A methionine, its flexible, nonpolar side chain offered up from a β-strand, marked the binding site on BgtE-20079, a protein of the fungus Blumeria graminis. Against this site lay a helical minibinder of 89 residues. Every structure and binding outcome described here came from computational prediction, and none was measured.

Target sequence: MKSTTLASVTVFLSMSFLAHALTGYDCEGENVSHEVIMGQVNKSYDDRARQNPEDTFFTNSRSFRGVEFPFRVSGAPASQSTVLIYFNNGREVLNVYLITSGNRIMCSPVKEWS

Starting binder sequence: SLKEKLKQSIRELKKAFKKMKKGEVPPLFAIKAMFVEVDELIEAAEKAGNKKAVKELEKLEKMLENADDAPKETAEEVIEKLEEILKEQ

A model of the two together, with the target as the first chain:
Amino acid sequence: MKSTTLASVTVFLSMSFLAHALTGYDCEGENVSHEVIMGQVNKSYDDRARQNPEDTFFTNSRSFRGVEFPFRVSGAPASQSTVLIYFNNGREVLNVYLITSGNRIMCSPVKEWS
Amino acid sequence: SLKEKLKQSIRELKKAFKKMKKGEVPPLFAIKAMFVEVDELIEAAEKAGNKKAVKELEKLEKMLENADDAPKETAEEVIEKLEEILKEQ
């Protein structure tokens, strides 16, 4: 893959080290807390490391993986919704989406100290 | 399809860009979101066999990797280039 030959390791690592503020996400008015997000990221990361330690994800800083989990959105019909989190091998969150009724909606980062 | 994925990505990234201009979303988070969206568009273009779109999208990915000095300007340019690619579809 051509994208795997671009070595911008410093950019993504710097973002990880500079992200000291706790970041949650607003998904269509519902808050997905930083604690919930990192709990899911860490579990997915650790499960992947145990189940497939040879995955190129662990050696390619440009790759990312997703974890998806059920998430209730108030005011929605009875259909279930999930949250999808993309993260890299430094456990850095790249983006968060709400999956509802087959739609993928981008969530917005929010600082939890406000 | 690549065309529909481009429409969807541009719509969502424009919302994020508006929030960034208002100071509601940090520029670095917008850049990371764009990186994910562009990478997925590259996959869609590859599956469609659209080599021109792949090359154009890879240029955007490189721009996003080098956005540290001017993240707002980079985000704006990425959206503009995505719209140009959409018109070619």

The methionine was the target's Met106, and the binder's Glu12, Ala33 and Glu37 gathered around it. Nearby, the binder's second helix set Val36 against the target's Phe64, Tyr86, Leu94 and Tyr97, while its charged side chains paired with the target's Glu92 and Arg104. Each round made one or more swaps in the binder and compared the result with the parent, the best design up to that point.

Round one tried K32N/E37F. The binder's Lys32 had formed a salt bridge with the target's Glu92, hydrogen-bonded to the Val93 backbone and leaned on Leu94. Its Glu37 had bonded to Tyr97, paired with Arg104 and touched Met106. The pair was predicted to be severely damaging, and no reliable binding arrangement emerged. Neither replacement carried a charge, so the loss of the salt bridges was a plausible cause.

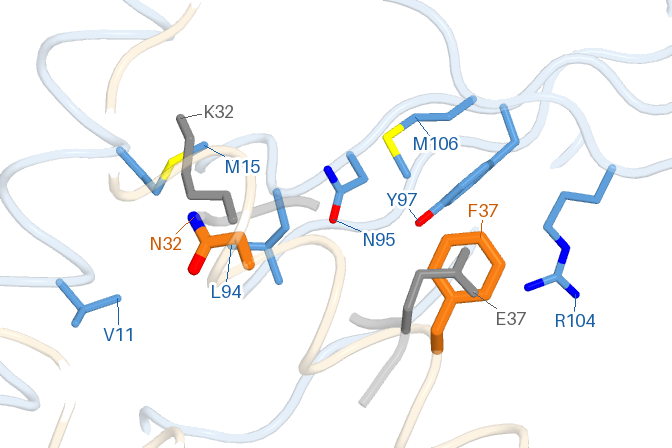
K32N/E37F near the target's Leu94, Tyr97, Arg104 and Met106, with old side chains in gray, new ones in orange and target residues in blue. Each close-up shows one of several predicted models, with close polar atoms joined by dashes; the description keeps to bonds found in a majority of the models.

In round two, K32I/E40D replaced the same lysine along with the binder's Glu40, which had reached the target's Tyr86 and Arg104. Predicted binding was far worse, and the binder could not be placed with confidence. Isoleucine could not pair with the target's Glu92, and aspartate, though still acidic, may have been too short to reach its partners.

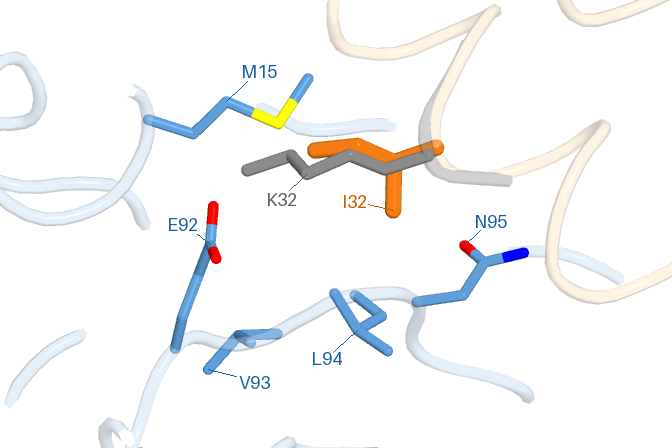
K32I, overlaid on the parent's pose, beside the target's Glu92, Val93 and Leu94.

Round three brought L28V/F29Y to the start of the binder's second helix, where Leu28 had lacked a lasting contact and Phe29 had rested on the target's Pro109. This variant was predicted to bind far better and became the parent. The binder shifted, with Val28 meeting the target's Met15 and Tyr29 touching Thr23 as well as Pro109. A smaller branched residue and a hydroxyl-tipped ring may have fitted this partly polar edge more closely, though their contributions could not be separated.

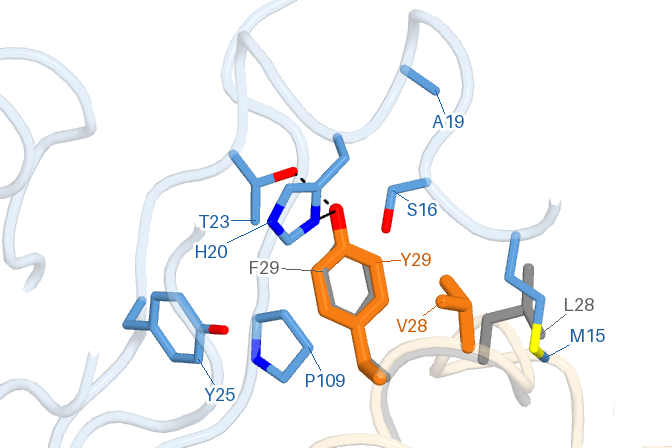
L28V/F29Y among the target's Met15, Ser16, Thr23 and Pro109.

Round four tested E37K/E61Q. The binder's Glu37 still engaged the target's Tyr97, Arg104 and Met106, and in this parent Glu61 formed a salt bridge with Arg62. The swaps were predicted to do heavy damage, leaving no dependable model of the complex. A lysine facing the target's Arg104 would turn attraction into repulsion, which seemed a likelier cause than the milder change to glutamine.

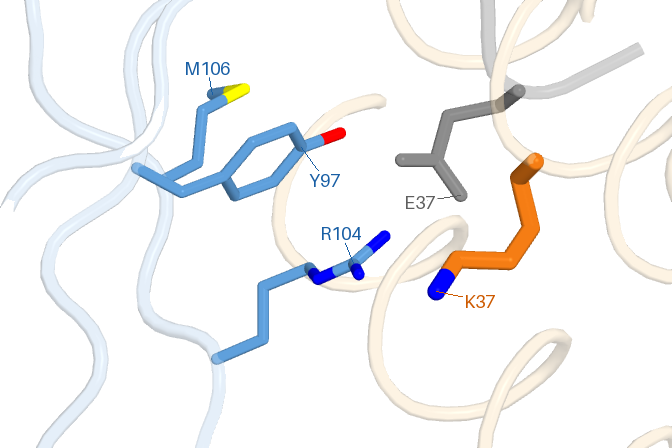
E37K facing the target's Tyr97, Arg104 and Met106.

A16S/L64Y followed in round five. The binder's Ala16 had only grazed the target's Met106, and Leu64 had no regular partner on the target. The variant was predicted to bind much worse. Ser16 still grazed Met106 and Tyr64 reached the target's Phe12, but the binder moved, parting its Lys32 from Leu94 and its Phe35 and Glu65 from Arg62. The new ring may have pried it away from established contacts.

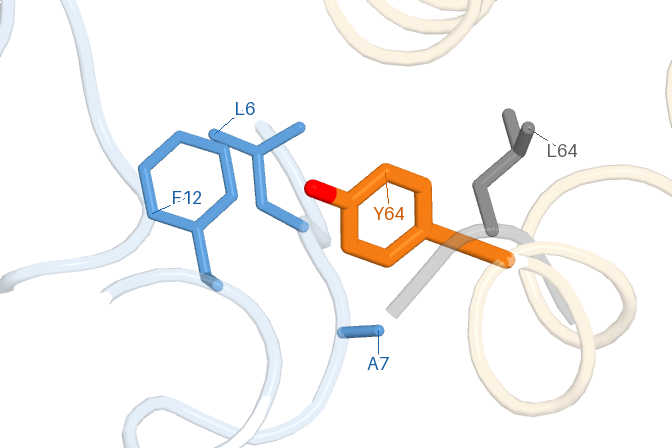
L64Y near the target's Leu6, Ala7 and Phe12.

Round six combined K32I/E65G. The binder's Lys32 now touched the target's Phe12 in addition to Glu92, Val93 and Leu94, while Glu65 paired with Arg62. Predicted binding fell steeply, and the position of the binder became uncertain. Both charge pairs were removed, and glycine may also have loosened the binder's third helix.

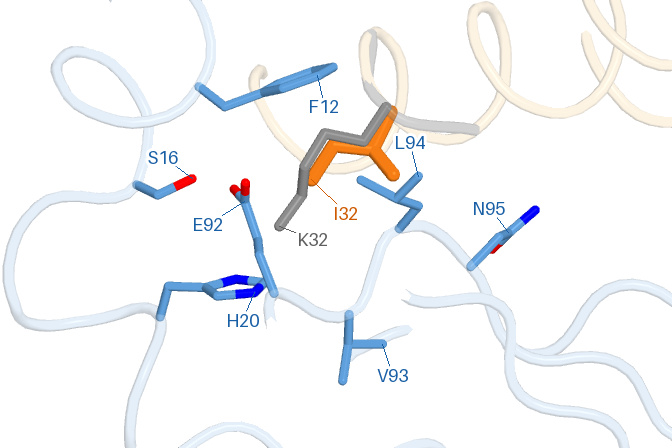
K32I, superimposed on the parent's pose, with the target's Phe12, Glu92, Val93 and Leu94.

Round seven made the single swap P26E in the loop before the binder's second helix, where proline had made no sustained contact. It was predicted to be advantageous and joined L28V/F29Y in the parent. Glu26 lay against the target's Ala19 and hydrogen-bonded to His20. Elsewhere the binder's Ile31 gained the target's Phe12, while its Lys32 gave up the bond to Val93. The reach and hydrogen-bonding ability of glutamate probably helped secure the target's loop.

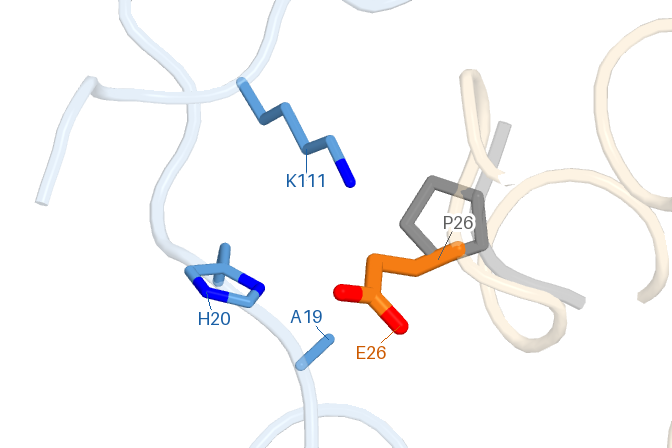
P26E beside the target's Ala19, His20 and Lys111.

In round eight, K32H/V36Y altered the middle of the interface. The binder's Lys32 had contacted the target's Phe12, Ser16, Glu92 and Leu94, and Val36 had nestled among Phe64, Tyr86, Leu94 and Tyr97. The prediction was for far worse binding, with no convincing docked structure. Tyrosine was probably too large for the space around valine, and histidine, shorter and mostly uncharged, could hardly stand in for lysine.

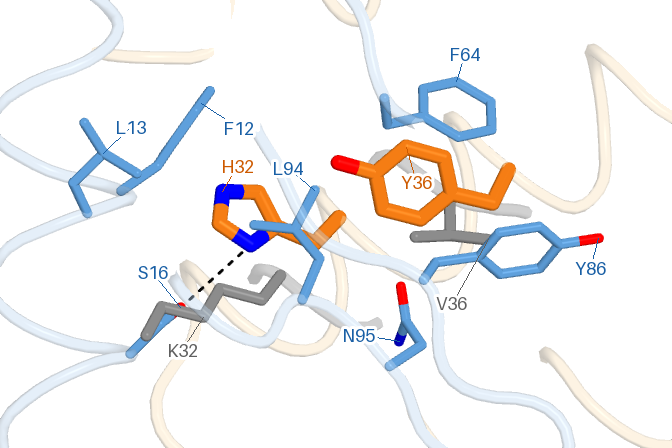
K32H/V36Y among the target's Phe12, Ser16, Phe64, Tyr86 and Leu94.

E61R, in round nine, reversed a charge on the binder's third helix. In the current parent, Glu61 no longer held any steady contact with the target. The swap was predicted to be tolerated, with essentially no change, and was not kept. Arg61 found no partner either, suggesting that the position lay outside the working interface.

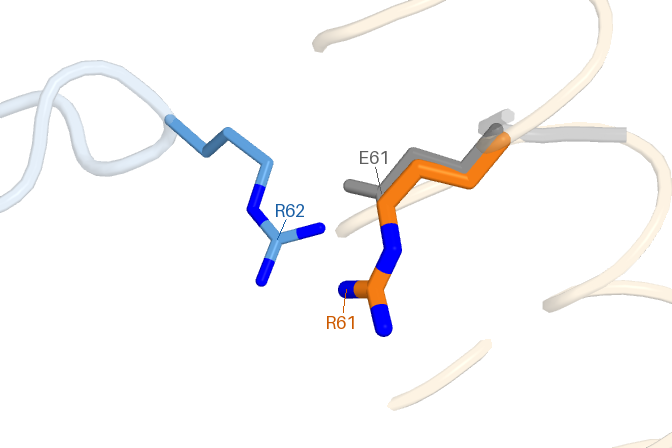
E61R near the target's Arg62.

Round ten introduced E12W on the binder's first helix, where glutamate had lain against the target's Met106 and hydrogen-bonded to its backbone. The variant was predicted to bind worse. Trp12 spread across the target's Arg104, Ile105 and Met106, but the hydrogen bond disappeared, and contacts with Ser16, Ala19 and Leu22 lapsed elsewhere. Broader packing apparently could not repay the loss of a polar anchor on the strand.

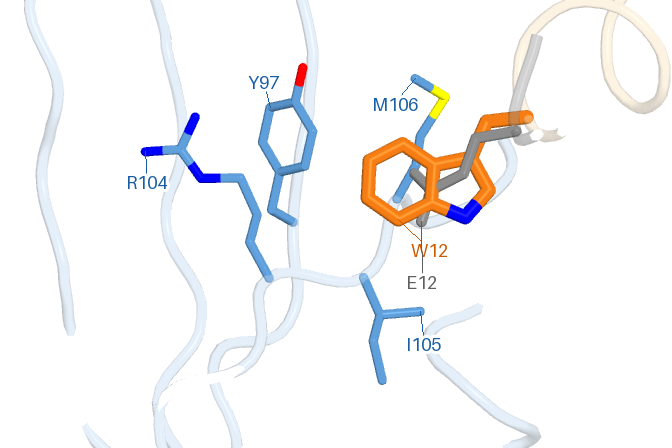
E12W against the target's Arg104, Ile105 and Met106.

Round eleven paired E26G/E65Y. The binder's Glu26 had engaged the target's Ala19 and His20, and Glu65 had touched Val11 and formed a salt bridge with Arg62. Together the swaps were predicted to be highly damaging. Gly26 had no lasting partner, Tyr65 merely lay against the target's Arg62, and the binder shifted, drawing Val28 away from Met15 and Ser16. Releasing both polar attachments probably let it slip.

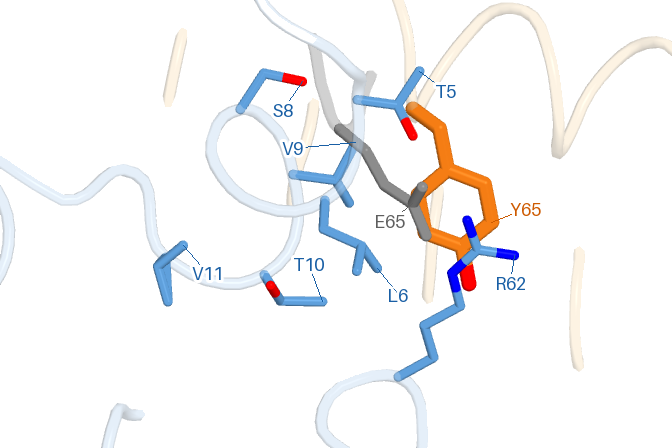
E65Y beside the target's Val11 and Arg62.

Round twelve tried I31L, at a binder position that had rested on the target's Phe12. Predicted binding stayed about level, and the parent kept its isoleucine. Leu31 touched the target's Met15 instead, while the binder's Ala67 and Asp68 lost contacts with the same target helix. One nonpolar contact seemed to serve about as well as another here.

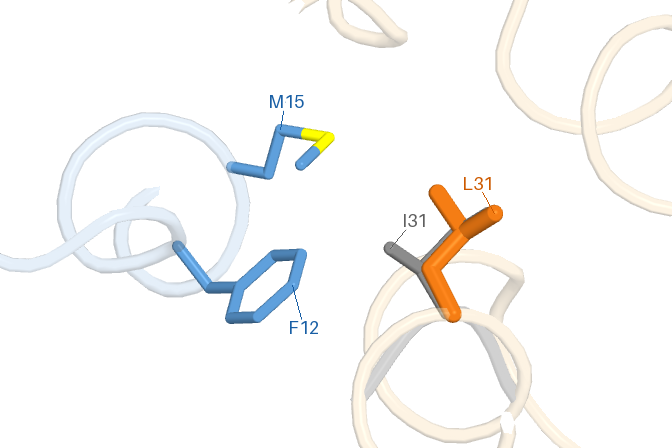
I31L with the target's Phe12 and Met15.

In round thirteen, L13Y replaced a leucine on the binder's first helix that had just brushed the target's Met106. Much weaker binding was predicted. Tyr13 made no stable contact, and the target's Val11 and Met15 lost their contacts with the binder's Glu65 and Ala67. These small changes did not account for so large a drop, although the bulky ring may have disturbed the binder's own packing.

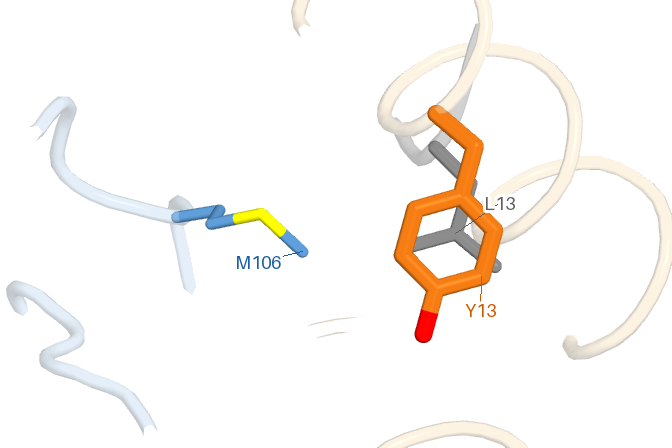
L13Y near the target's Met106.

Round fourteen examined Y29A/F35K. The binder's Tyr29 had lain among the target's Ala19, Leu22 and Pro109 and bonded to the His20 backbone, while Phe35 had covered Phe12, Arg62 and Phe64. The pair was predicted to be damaging. Ala29 scarcely reached Pro109 and Lys35 found no steady partner. A new salt bridge from the binder's Glu26 to the target's Lys111 apparently did not offset the missing aromatic surface.

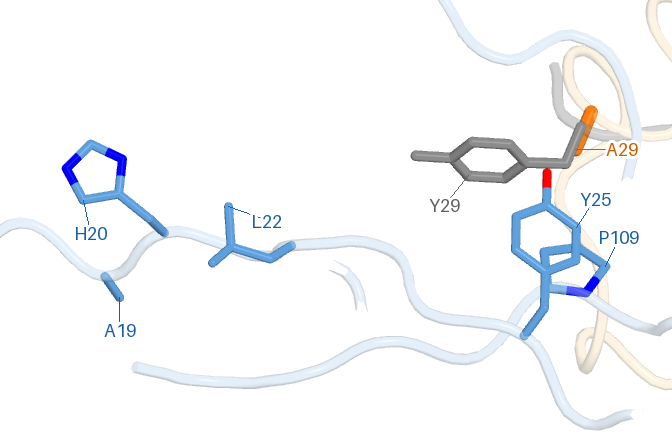
Y29A among the target's Ala19, His20, Leu22 and Pro109.

E26V/D39Y came in round fifteen. The binder's Glu26 had held the target's Ala19 and His20, and Asp39 had sat against Phe64. This variant was predicted to bind far worse. Val26 lost the target's loop, while Tyr39 kept Phe64 and extended to Lys2 and Ser3. The binder moved, and its Tyr29 and Lys32 lost hydrogen bonds to His20 and Ser16. Either the missing glutamate or the added bulk could have displaced it.

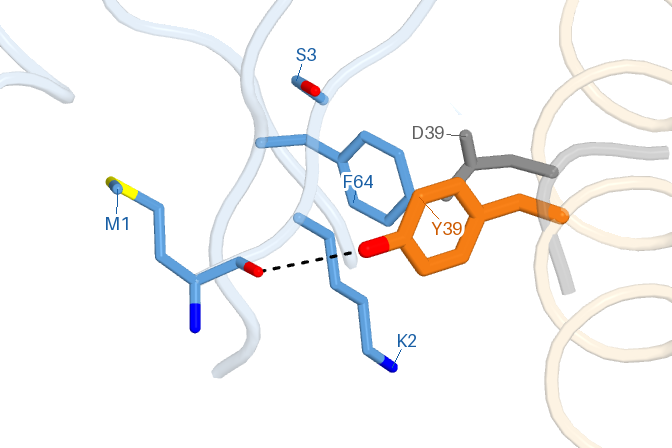
D39Y beside the target's Lys2, Ser3 and Phe64.

Round sixteen tested A16M/D39V. In this parent the binder's Ala16 had no persistent contact, and Asp39 still sat against the target's Phe64. The swaps were predicted to be advantageous and were carried forward. Met16 reached the target's Met106, as did the binder's Leu13, while Val39 kept the contact with Phe64. Methionine probably filled space that alanine had left open, and valine may have suited an aromatic neighbor better than a carboxylate did, though neither swap was tried alone.

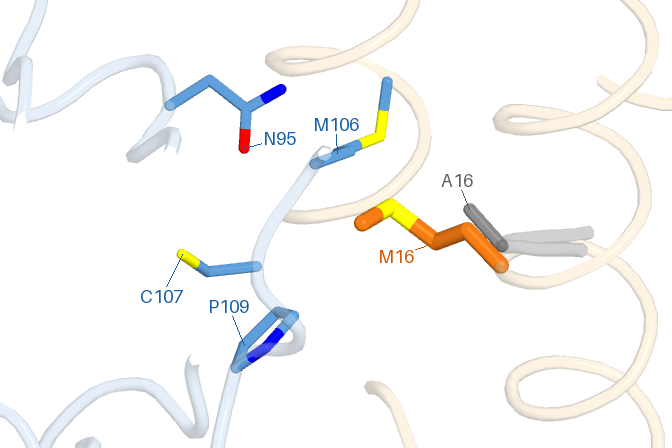
A16M near the target's Asn95, Met106, Cys107 and Pro109.

That variant, carrying A16M/P26E/L28V/F29Y/D39V, was the best overall. It was predicted to bind far better than the starting design, with a confidently modelled interface.

Final binder sequence: SLKEKLKQSIRELKKMFKKMKKGEVEPVYAIKAMFVEVVELIEAAEKAGNKKAVKELEKLEKMLENADDAPKETAEEVIEKLEEILKEQ

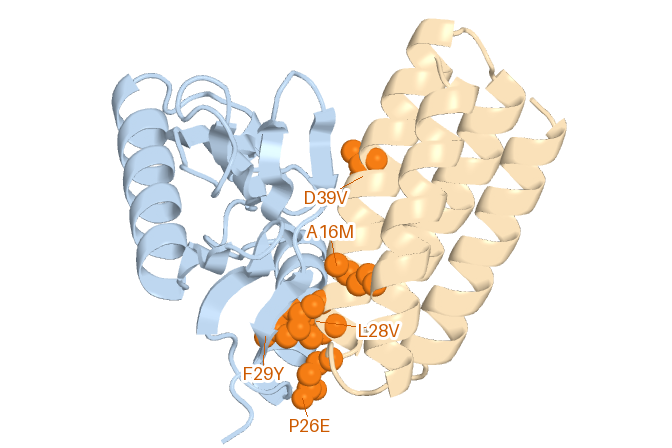
The whole final complex, with the target in pale blue, the binder in pale orange and the side chains that differ from the start as orange spheres.

The predictions favored a binder that brought well-sized nonpolar side chains to the target's hydrophobic surfaces. These were Leu13 and Met16 against the target's Met106, a compact Val36 among Phe64, Tyr86, Leu94 and Tyr97, and Phe35 and Val39 on Phe64. Toward the target's helix and adjoining loop, they favored a small Val28, isoleucine or leucine at position 31, and an aromatic Tyr29 spanning Ala19, Leu22 and Pro109.

Around this packing, the predictions favored long polar side chains on the binder: Glu12 for the target's Met106 backbone, Glu26 for His20, Lys32 for Glu92, Glu37 and Glu40 for Arg104 and the neighboring tyrosines, and Glu65 for Arg62. Only positions 12 and 26 among these were changed alone, so the case for the rest depended on paired swaps. The charge at position 61 appeared to matter little. The changes to avoid were those that shortened, neutralized or reversed the charged anchors, stripped the rings from positions 29 and 35, or added large rings. Variants with a new aromatic residue at binder position 12, 13, 36, 37, 39, 64 or 65 were all predicted to bind worse, even when that ring found fresh contacts.